Student: The target is a GRAM domain-containing protein: MTEEYEYEGKANLFKGFESTGGKLYLTKRALIHRPHKGNFQRGETIIALKEISDVTTRNTLLLVPNGLLVTSTDGETYKLVVEKRETWVEKINLLRKQH

The starting nanobody, numbered sequentially along its chain, is: EVQLQASGGGLVQAGGSLRLSCAASGRTFNILAMAWFRQAPGKEREFVTAISWRTGRTSYTDSVKGRFTISRDNAKNTVYLEMNSLKPEDTAVYYCATLGYSDDGRSLAGDEKTYWGQGTQVTVSS

Structure prediction before any mutation:
Amino acid sequence: MTEEYEYEGKANLFKGFESTGGKLYLTKRALIHRPHKGNFQRGETIIALKEISDVTTRNTLLLVPNGLLVTSTDGETYKLVVEKRETWVEKINLLRKQH
Amino acid sequence: EVQLQASGGGLVQAGGSLRLSCAASGRTFNILAMAWFRQAPGKEREFVTAISWRTGRTSYTDSVKGRFTISRDNAKNTVYLEMNSLKPEDTAVYYCATLGYSDDGRSLAGDEKTYWGQGTQVTVSS
Repeated sequence: MTEEYEYEGKANLFKGFESTGGKLYLTKRALIHRPHKGNFQRGETIIALKEISDVTTRNTLLLVPNGLLVTSTDGETYKLVVEKRETWVEKINLLRKQH
Repeated sequence: EVQLQASGGGLVQAGGSLRLSCAASGRTFNILAMAWFRQAPGKEREFVTAISWRTGRTSYTDSVKGRFTISRDNAKNTVYLEMNSLKPEDTAVYYCATLGYSDDGRSLAGDEKTYWGQGTQVTVSS
């Protein structure tokens, strides 16, 4: 269960207006959201970097500058709330474009 | 736990005005923002407006800009929505919500909770 992460931090993953608190991890191949224990039983959300077409910032409630929008190549979107969102954008784009 | 009590709804003629209020009680000192949402029959709940609790900065969905005003009273843990120039399409159940409530005022990430109040009906007749 030991993985090498390039970057990590606290993150909420949103489905509509419901959020799942957890941690976001960036590996050389994937972006992974892992819920905290005691949150939902949904398990991990894994987005392969090769399947990411875009990463942009997003303001929660058009107000709070803490969000990311990750868009996959099939058009699916993942709304995340993170700290230091500009760092997340930079690191995700760096790694996904190495292919 | 945060409890939200919304009030002030009612029936009004098009062009009229209403003022909604929503008071928060419980663990209210960790409020990062308060917001209004609405849900018309047969539609998904949609964002209307929000206000940052600390700074007072506001945001509005495009369809209500210039007509609706959100404000806050931090001493009473209460948010208000002044609705002017009401249209029949504003008819909905209006919900208030806290957003980004975190333990000890820490960041939203990882520890966010969203609390919803009971809705209050707004009906705008032509």

Tutor: All the structures and binding outcomes here come from computation rather than measurement.

Student: What is your verdict on S59H+D111E: a help, a hindrance, or neither?

Tutor: A predicted hindrance. The binder gains a ring at position 59 in CDR2 and a longer acid at 111 in CDR3. Neither design can be placed reliably on the target, so contacts offer no explanation. The starting design remains the reference, our best so far.

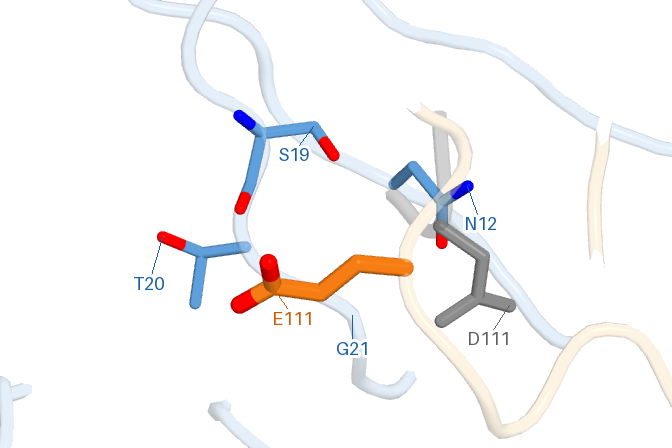
D111E near target Asn12, Ser19, Thr20 and Gly21, with the binders overlaid, the old side chain gray, the new one orange and target residues blue. Only one of the repeated predictions is pictured each time, with dashes for its possible hydrogen bonds; the text goes by what most predictions agree on, which may be fewer bonds.

Student: Is binding impaired by A50V+T58K?

Tutor: Yes, the prediction is worse. These swaps add branching and positive charge to CDR2, but placement stays uncertain and the cause unclear. Both are dropped.

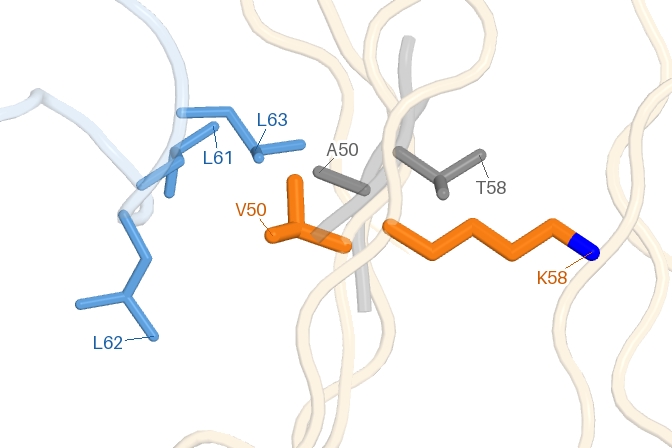
A50V+T58K with target Leu61, Leu62 and Leu63.

Student: Does L108S+E112V tend to improve or spoil binding?

Tutor: It is predicted to improve it, and a credible binding arrangement emerges. In CDR3, Val112 rests against target Val81 and makes backbone hydrogen bonds to Asn12 and Ser19, all strand residues. The binder's Ser108 only grazes target Glu83. Valine suits extended backbones and is easier to bury than glutamate, which may explain the gain, though the swaps came together. This becomes the reference.

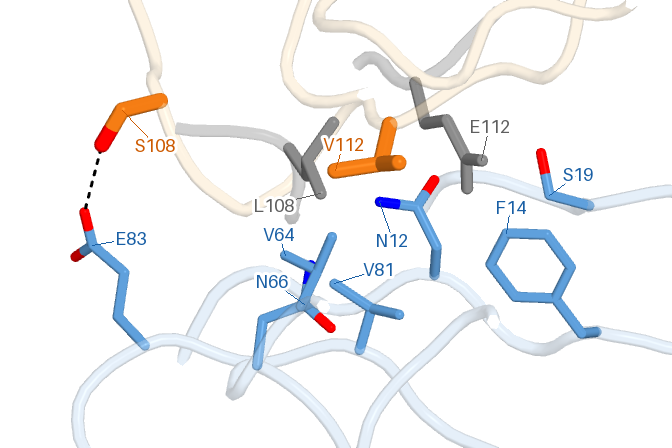
L108S+E112V with target Asn12, Ser19, Val81 and Glu83.

Student: Does binding get better or worse with S59V+L99G?

Tutor: Much worse, most likely, and the arrangement becomes uncertain. In the reference, Ser59 hydrogen-bonds to the backbone of target Leu61 and lies against Leu62. Leu99, in CDR3, nestles against Thr60, Leu61 and Val64 of that same target loop. Valine has no hydroxyl and glycine no side chain, so either loss could matter. We keep neither.

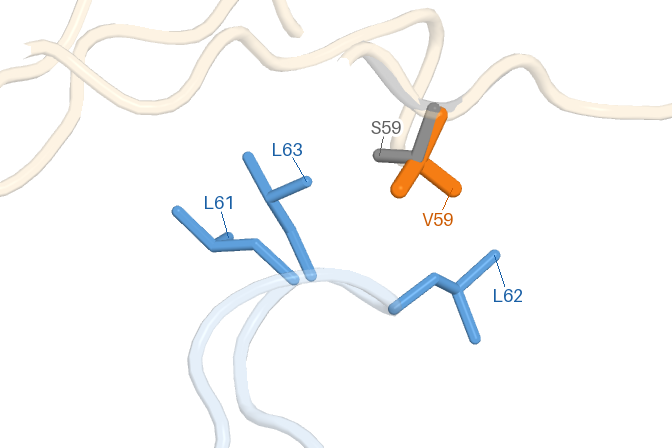
S59V in an overlay with target Leu61, Leu62 and Leu63.

Student: How does predicted affinity change with G110S+V112M?

Tutor: It holds about steady. Like the glycine, Ser110 makes a backbone hydrogen bond to target Asn12. It adds a bond to target His36 and contacts around Lys10 and Gly21, while the binder's Asp111 loses its own His36 bond. Met112 still meets target Val81 but lacks valine's backbone bonds. Gains and losses may cancel, and the reference stands.

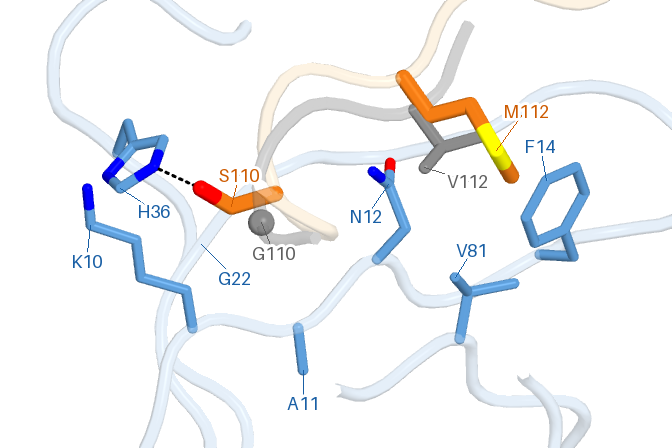
G110S+V112M with target Lys10, Asn12, His36 and Val81.

Student: Is A50T+S59R a help, a hindrance, or neither?

Tutor: A hindrance, by prediction, with no dependable placement. The binder's Ala50 sits against target Leu61, and Ser59 bonds to that leucine's backbone. A polar threonine and a long, charged arginine plausibly fit this greasy loop poorly. Both are discarded.

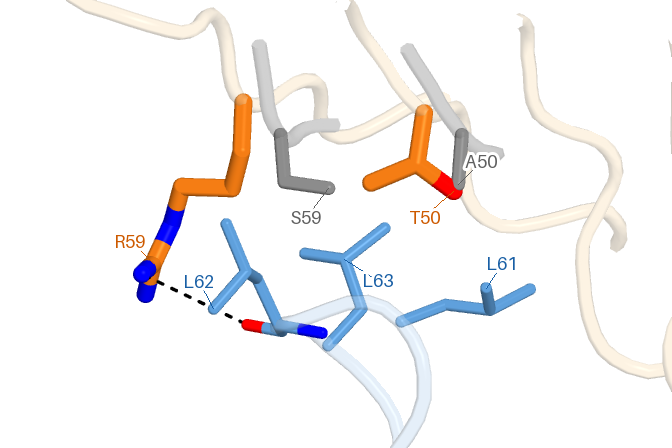
A50T+S59R with target Leu61, Leu62 and Leu63.

Student: Does V112N+K113S impair binding?

Tutor: Yes, in the model, which no longer positions the binder reliably. Its Lys113 only brushes target Ser19, whereas Val112 supplies backbone bonds and contact with target Val81. I suspect polar asparagine is a poor substitute there, though the lysine swap may contribute. The reference is unchanged.

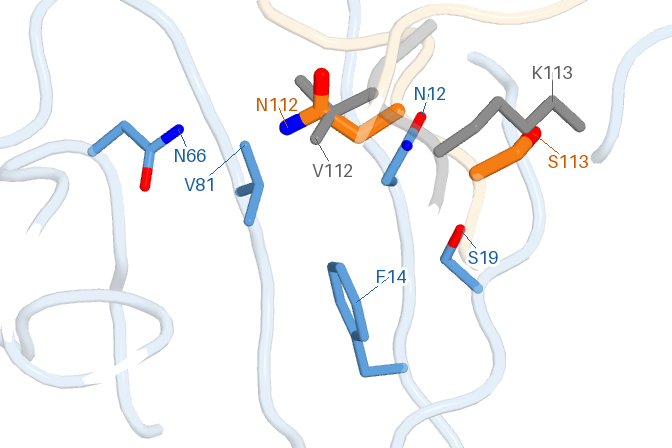
V112N+K113S with target Asn12, Ser19 and Val81.

Student: Would A50D+A109K improve binding or spoil it?

Tutor: It is expected to spoil it badly, leaving the arrangement unresolved. The binder's Ala109, in CDR3, touches target Glu83, so lysine might seem attractive there. But aspartate at 50 would put a charge against target Leu61, probably a costly burial. Neither swap stays.

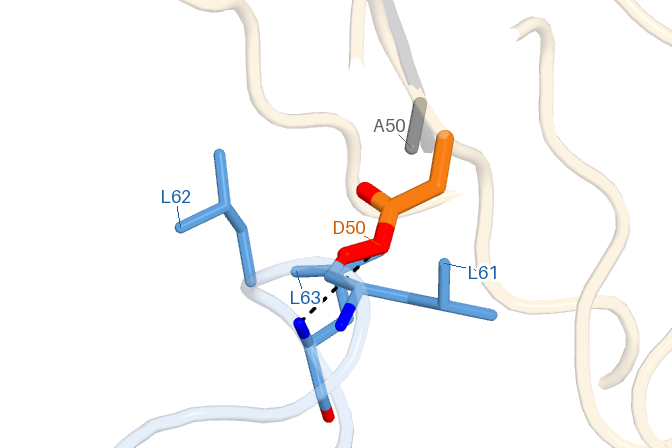
A50D with target Leu61, Leu62 and Leu63.

Student: Is binding better or worse with A50M+G110M?

Tutor: Far worse, most likely, with no trustworthy fit. Methionine is hydrophobic but much longer than either residue it replaces. It could crowd target Leu61 from position 50, or disturb the backbone bond from Gly110 to target Asn12. We retain the reference.

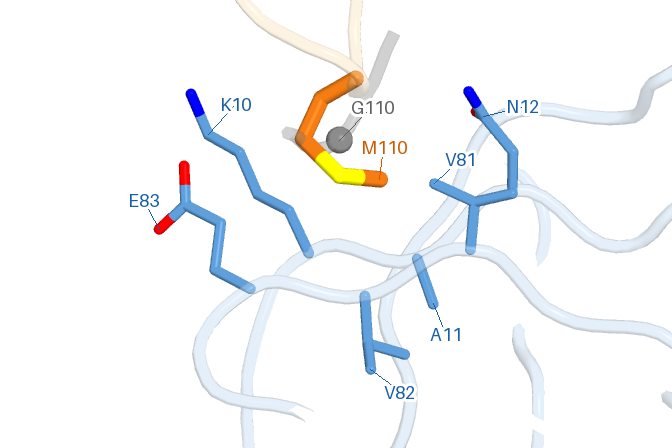
G110M with target Lys10, Asn12, Val81 and Glu83.

Student: Describe the change in predicted affinity from A50P+S107G.

Tutor: It falls, and placement becomes doubtful. The binder's Ser107, in CDR3, has no lasting target contact, though glycine could loosen that loop. Proline removes a backbone hydrogen-bond donor and may distort the binder where Ala50 meets target Leu61. Both are set aside.

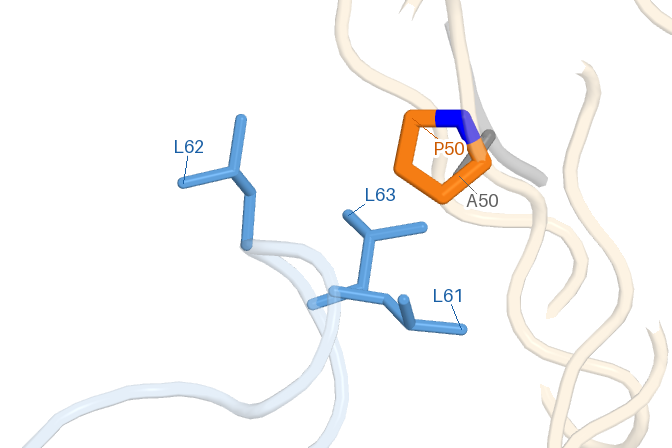
A50P with target Leu61, Leu62 and Leu63.

Student: What is the verdict on G110S+T114S?

Tutor: A predicted hindrance, again without a settled arrangement. In CDR3, Thr114 lightly touches target Phe14 and Phe17, and serine offers those rings less nonpolar surface. That may matter, since Ser110 was tolerated alongside Met112, but such light contact is a thin explanation. Neither is kept.

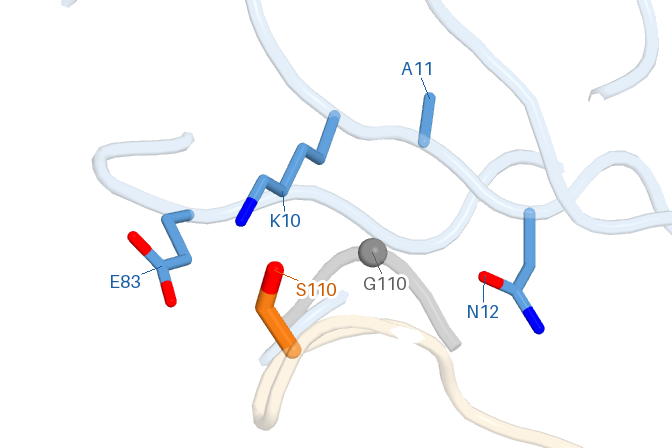
G110S with target Lys10, Ala11, Asn12 and Glu83.

Student: Is binding impaired by A33L+S107G?

Tutor: Yes, as modelled, and the fit turns uncertain. Ala33, in CDR1, skims target Leu61, Leu63 and Val64. Leucine matches their chemistry but may lack room. Gly107 also appeared in an earlier losing pair, so it could share the blame. The reference holds.

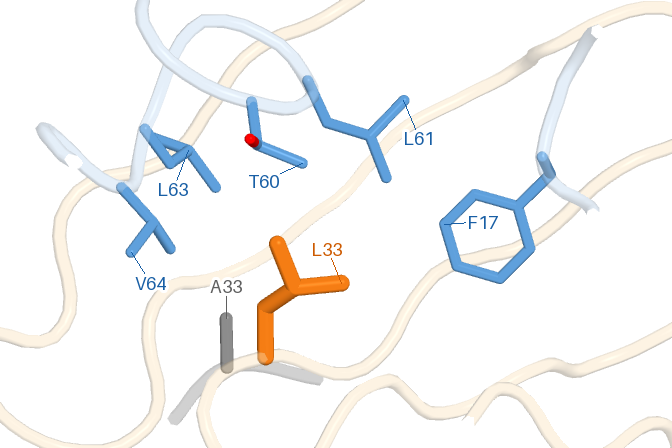
A33L with target Leu61, Leu63 and Val64.

Student: Does S59L+G110S tend to improve or spoil binding?

Tutor: It spoils predicted binding severely, and no clear placement survives. The binder's Leu59 cannot reproduce serine's hydrogen bond to the target's Leu61 backbone. That seems a likelier cause than Ser110, which can preserve the bond to target Asn12. We drop both.

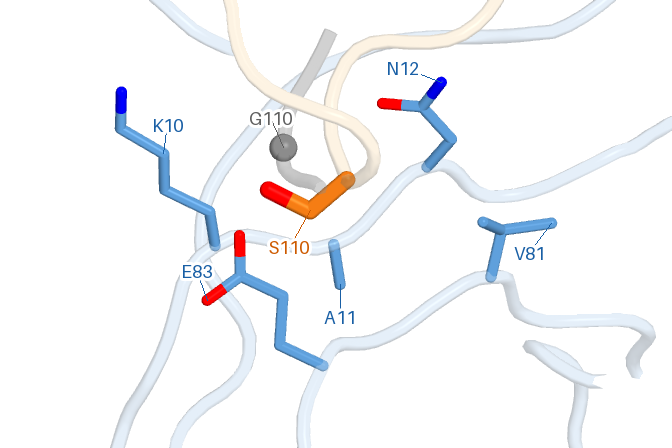
G110S with target Lys10, Asn12, Val81 and Glu83.

Student: Does binding get worse or better with S59R+L99W?

Tutor: Much worse, most likely, with the binder's position unresolved. Both swaps add bulk where Ser59 and Leu99 already meet the target loop around Leu61, so crowding is a reasonable guess. Neither goes forward.

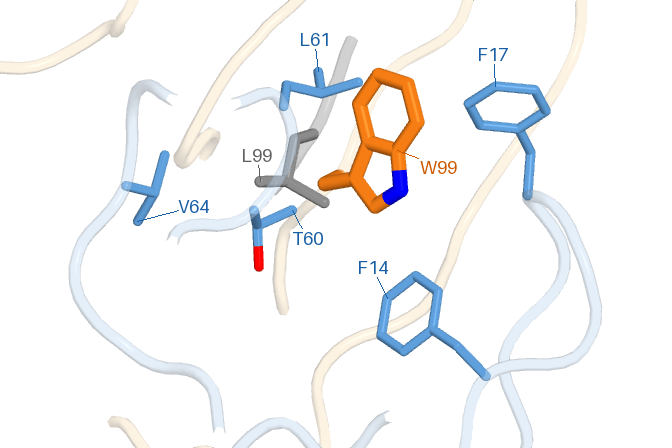
L99W with target Phe17, Thr60, Leu61 and Val64.

Student: What happens to predicted affinity with L32H+S59F?

Tutor: It falls sharply, and the arrangement is unreliable. Leu32, in CDR1, just reaches target Val64 and Asn66, and histidine makes that spot more polar. Phenylalanine at 59 gives up the hydroxyl that bonds to target Leu61, probably the greater loss. The reference stays.

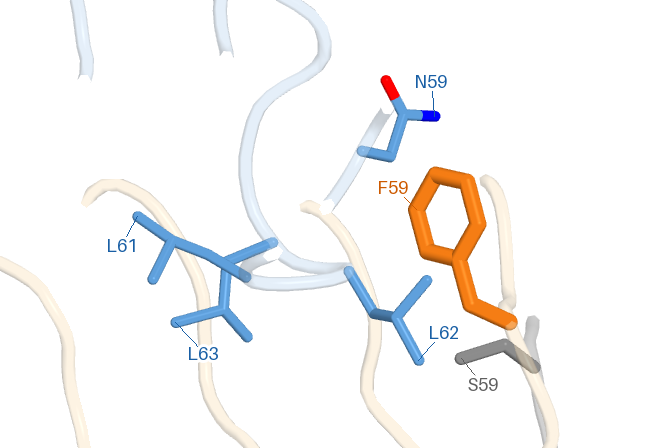
S59F with target Leu61, Leu62 and Leu63.

Student: Is L32I+A109E a help, a hindrance, or neither?

Tutor: A predicted help. The binder's Ile32 settles against target Val64, which leucine only skimmed. Position 109 gives up its contact with target Glu83, and the new glutamate lightly touches target Lys10. Snugger hydrophobic contact and favorable charge could each contribute. This is the new reference.

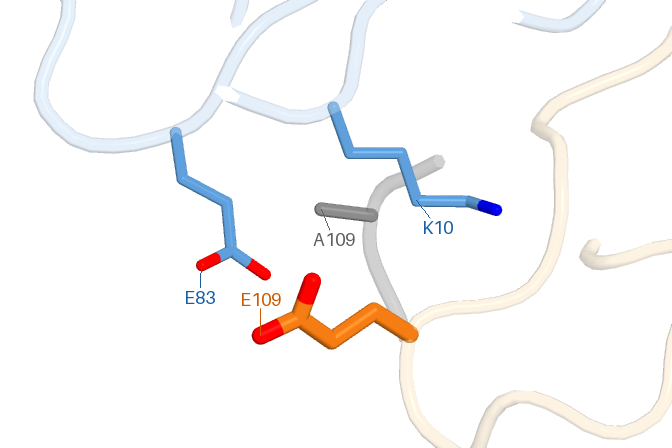
A109E with target Lys10 and Glu83, with the binders overlaid.

Student: Does R54S+D111G impair binding?

Tutor: Yes, the predicted loss is large. Position 54, in CDR2, has no persistent target contact with either residue. The reference's Asp111, however, forms a salt bridge with target Lys10, hydrogen-bonds to His36 and lies against Gly21. Glycine loses all that and merely brushes target Asn12, making it the likelier cause. Both swaps are rejected.

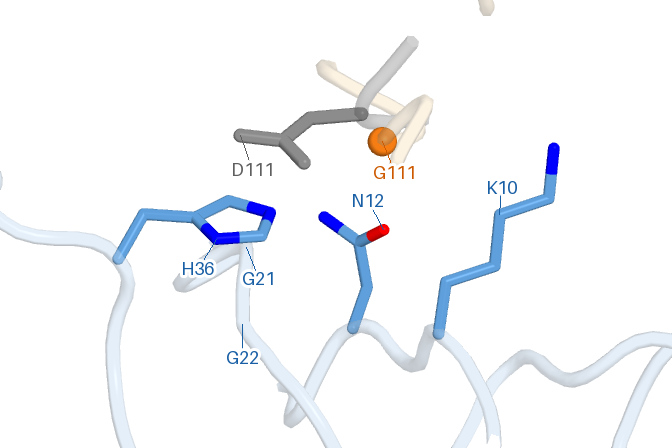
D111G with target Lys10, Asn12, Gly21 and His36.

Student: Would G110D+T114Y improve binding or spoil it?

Tutor: It is predicted to improve it. Where Thr114 only grazed target Phe14 and Phe17, the binder's Tyr114 fits against both and reaches Leu61 too. Asp110, like the glycine, has only faint contact with target Lys10. An aromatic ring filling that hydrophobic patch is the likelier explanation, although the added acid may help. Both are carried forward.

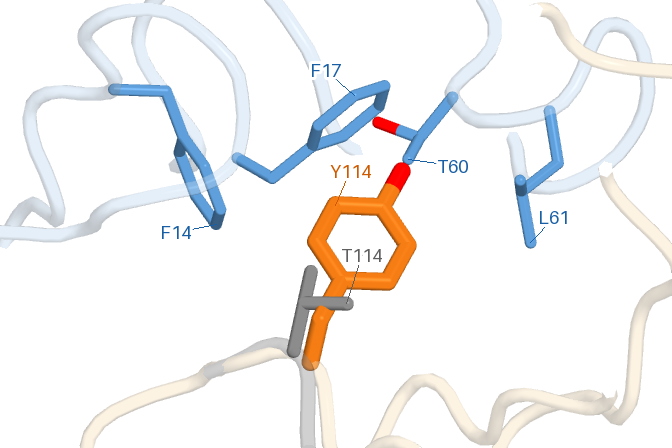
T114Y with target Phe14, Phe17, Thr60 and Leu61.

Student: Which design is best overall?

Tutor: That last one, carrying L32I+L108S+A109E+G110D+E112V+T114Y. Its predicted binding is far better than the start's, and its interface is modelled with confidence.

Its sequence is: EVQLQASGGGLVQAGGSLRLSCAASGRTFNIIAMAWFRQAPGKEREFVTAISWRTGRTSYTDSVKGRFTISRDNAKNTVYLEMNSLKPEDTAVYYCATLGYSDDGRSSEDDVKYYWGQGTQVTVSS

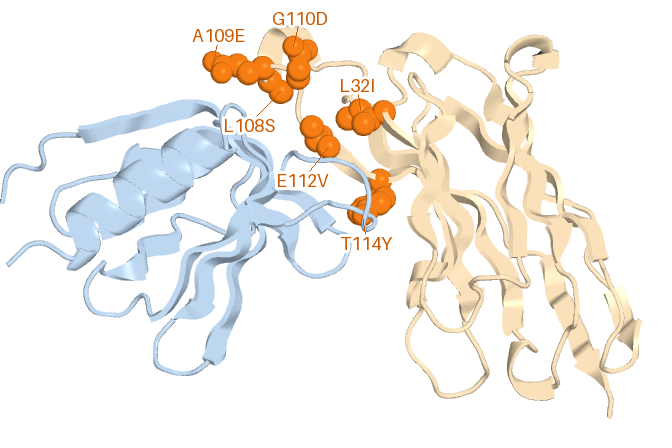
The final complex, with the target pale blue, the binder pale orange and side chains that differ from the start as orange spheres.

Student: So what does this target want from a binder?

Tutor: The predictions favor hydrophobic cover for the target's Leu61 loop and Phe17. The binder's Ala35, Phe37, Phe47, Ala50, Leu99 and Tyr114 surround Leu61, while Ile32 meets target Val64. Tyr114 and the framework's Phe37, Arg45 and Trp116 cover target Phe17.

They also favor a few well-placed polar bonds: a small hydroxyl at binder position 59 for the target's Leu61 backbone, and aspartate at 111 for target His36, near Lys10. Position 112 suits a nonpolar residue against target Val81, with valine also making backbone bonds to Asn12 and Ser19. Acids are accommodated at binder positions 109 and 110.

Every design that replaced the binder's Ala50, Ser59, Leu99 or Asp111 fared worse. Swaps always came in pairs, so individual blame is an inference, but the predictions argue against adding bulk or charge at 50, losing the serine at 59, shrinking or enlarging Leu99, and stripping the acid from 111.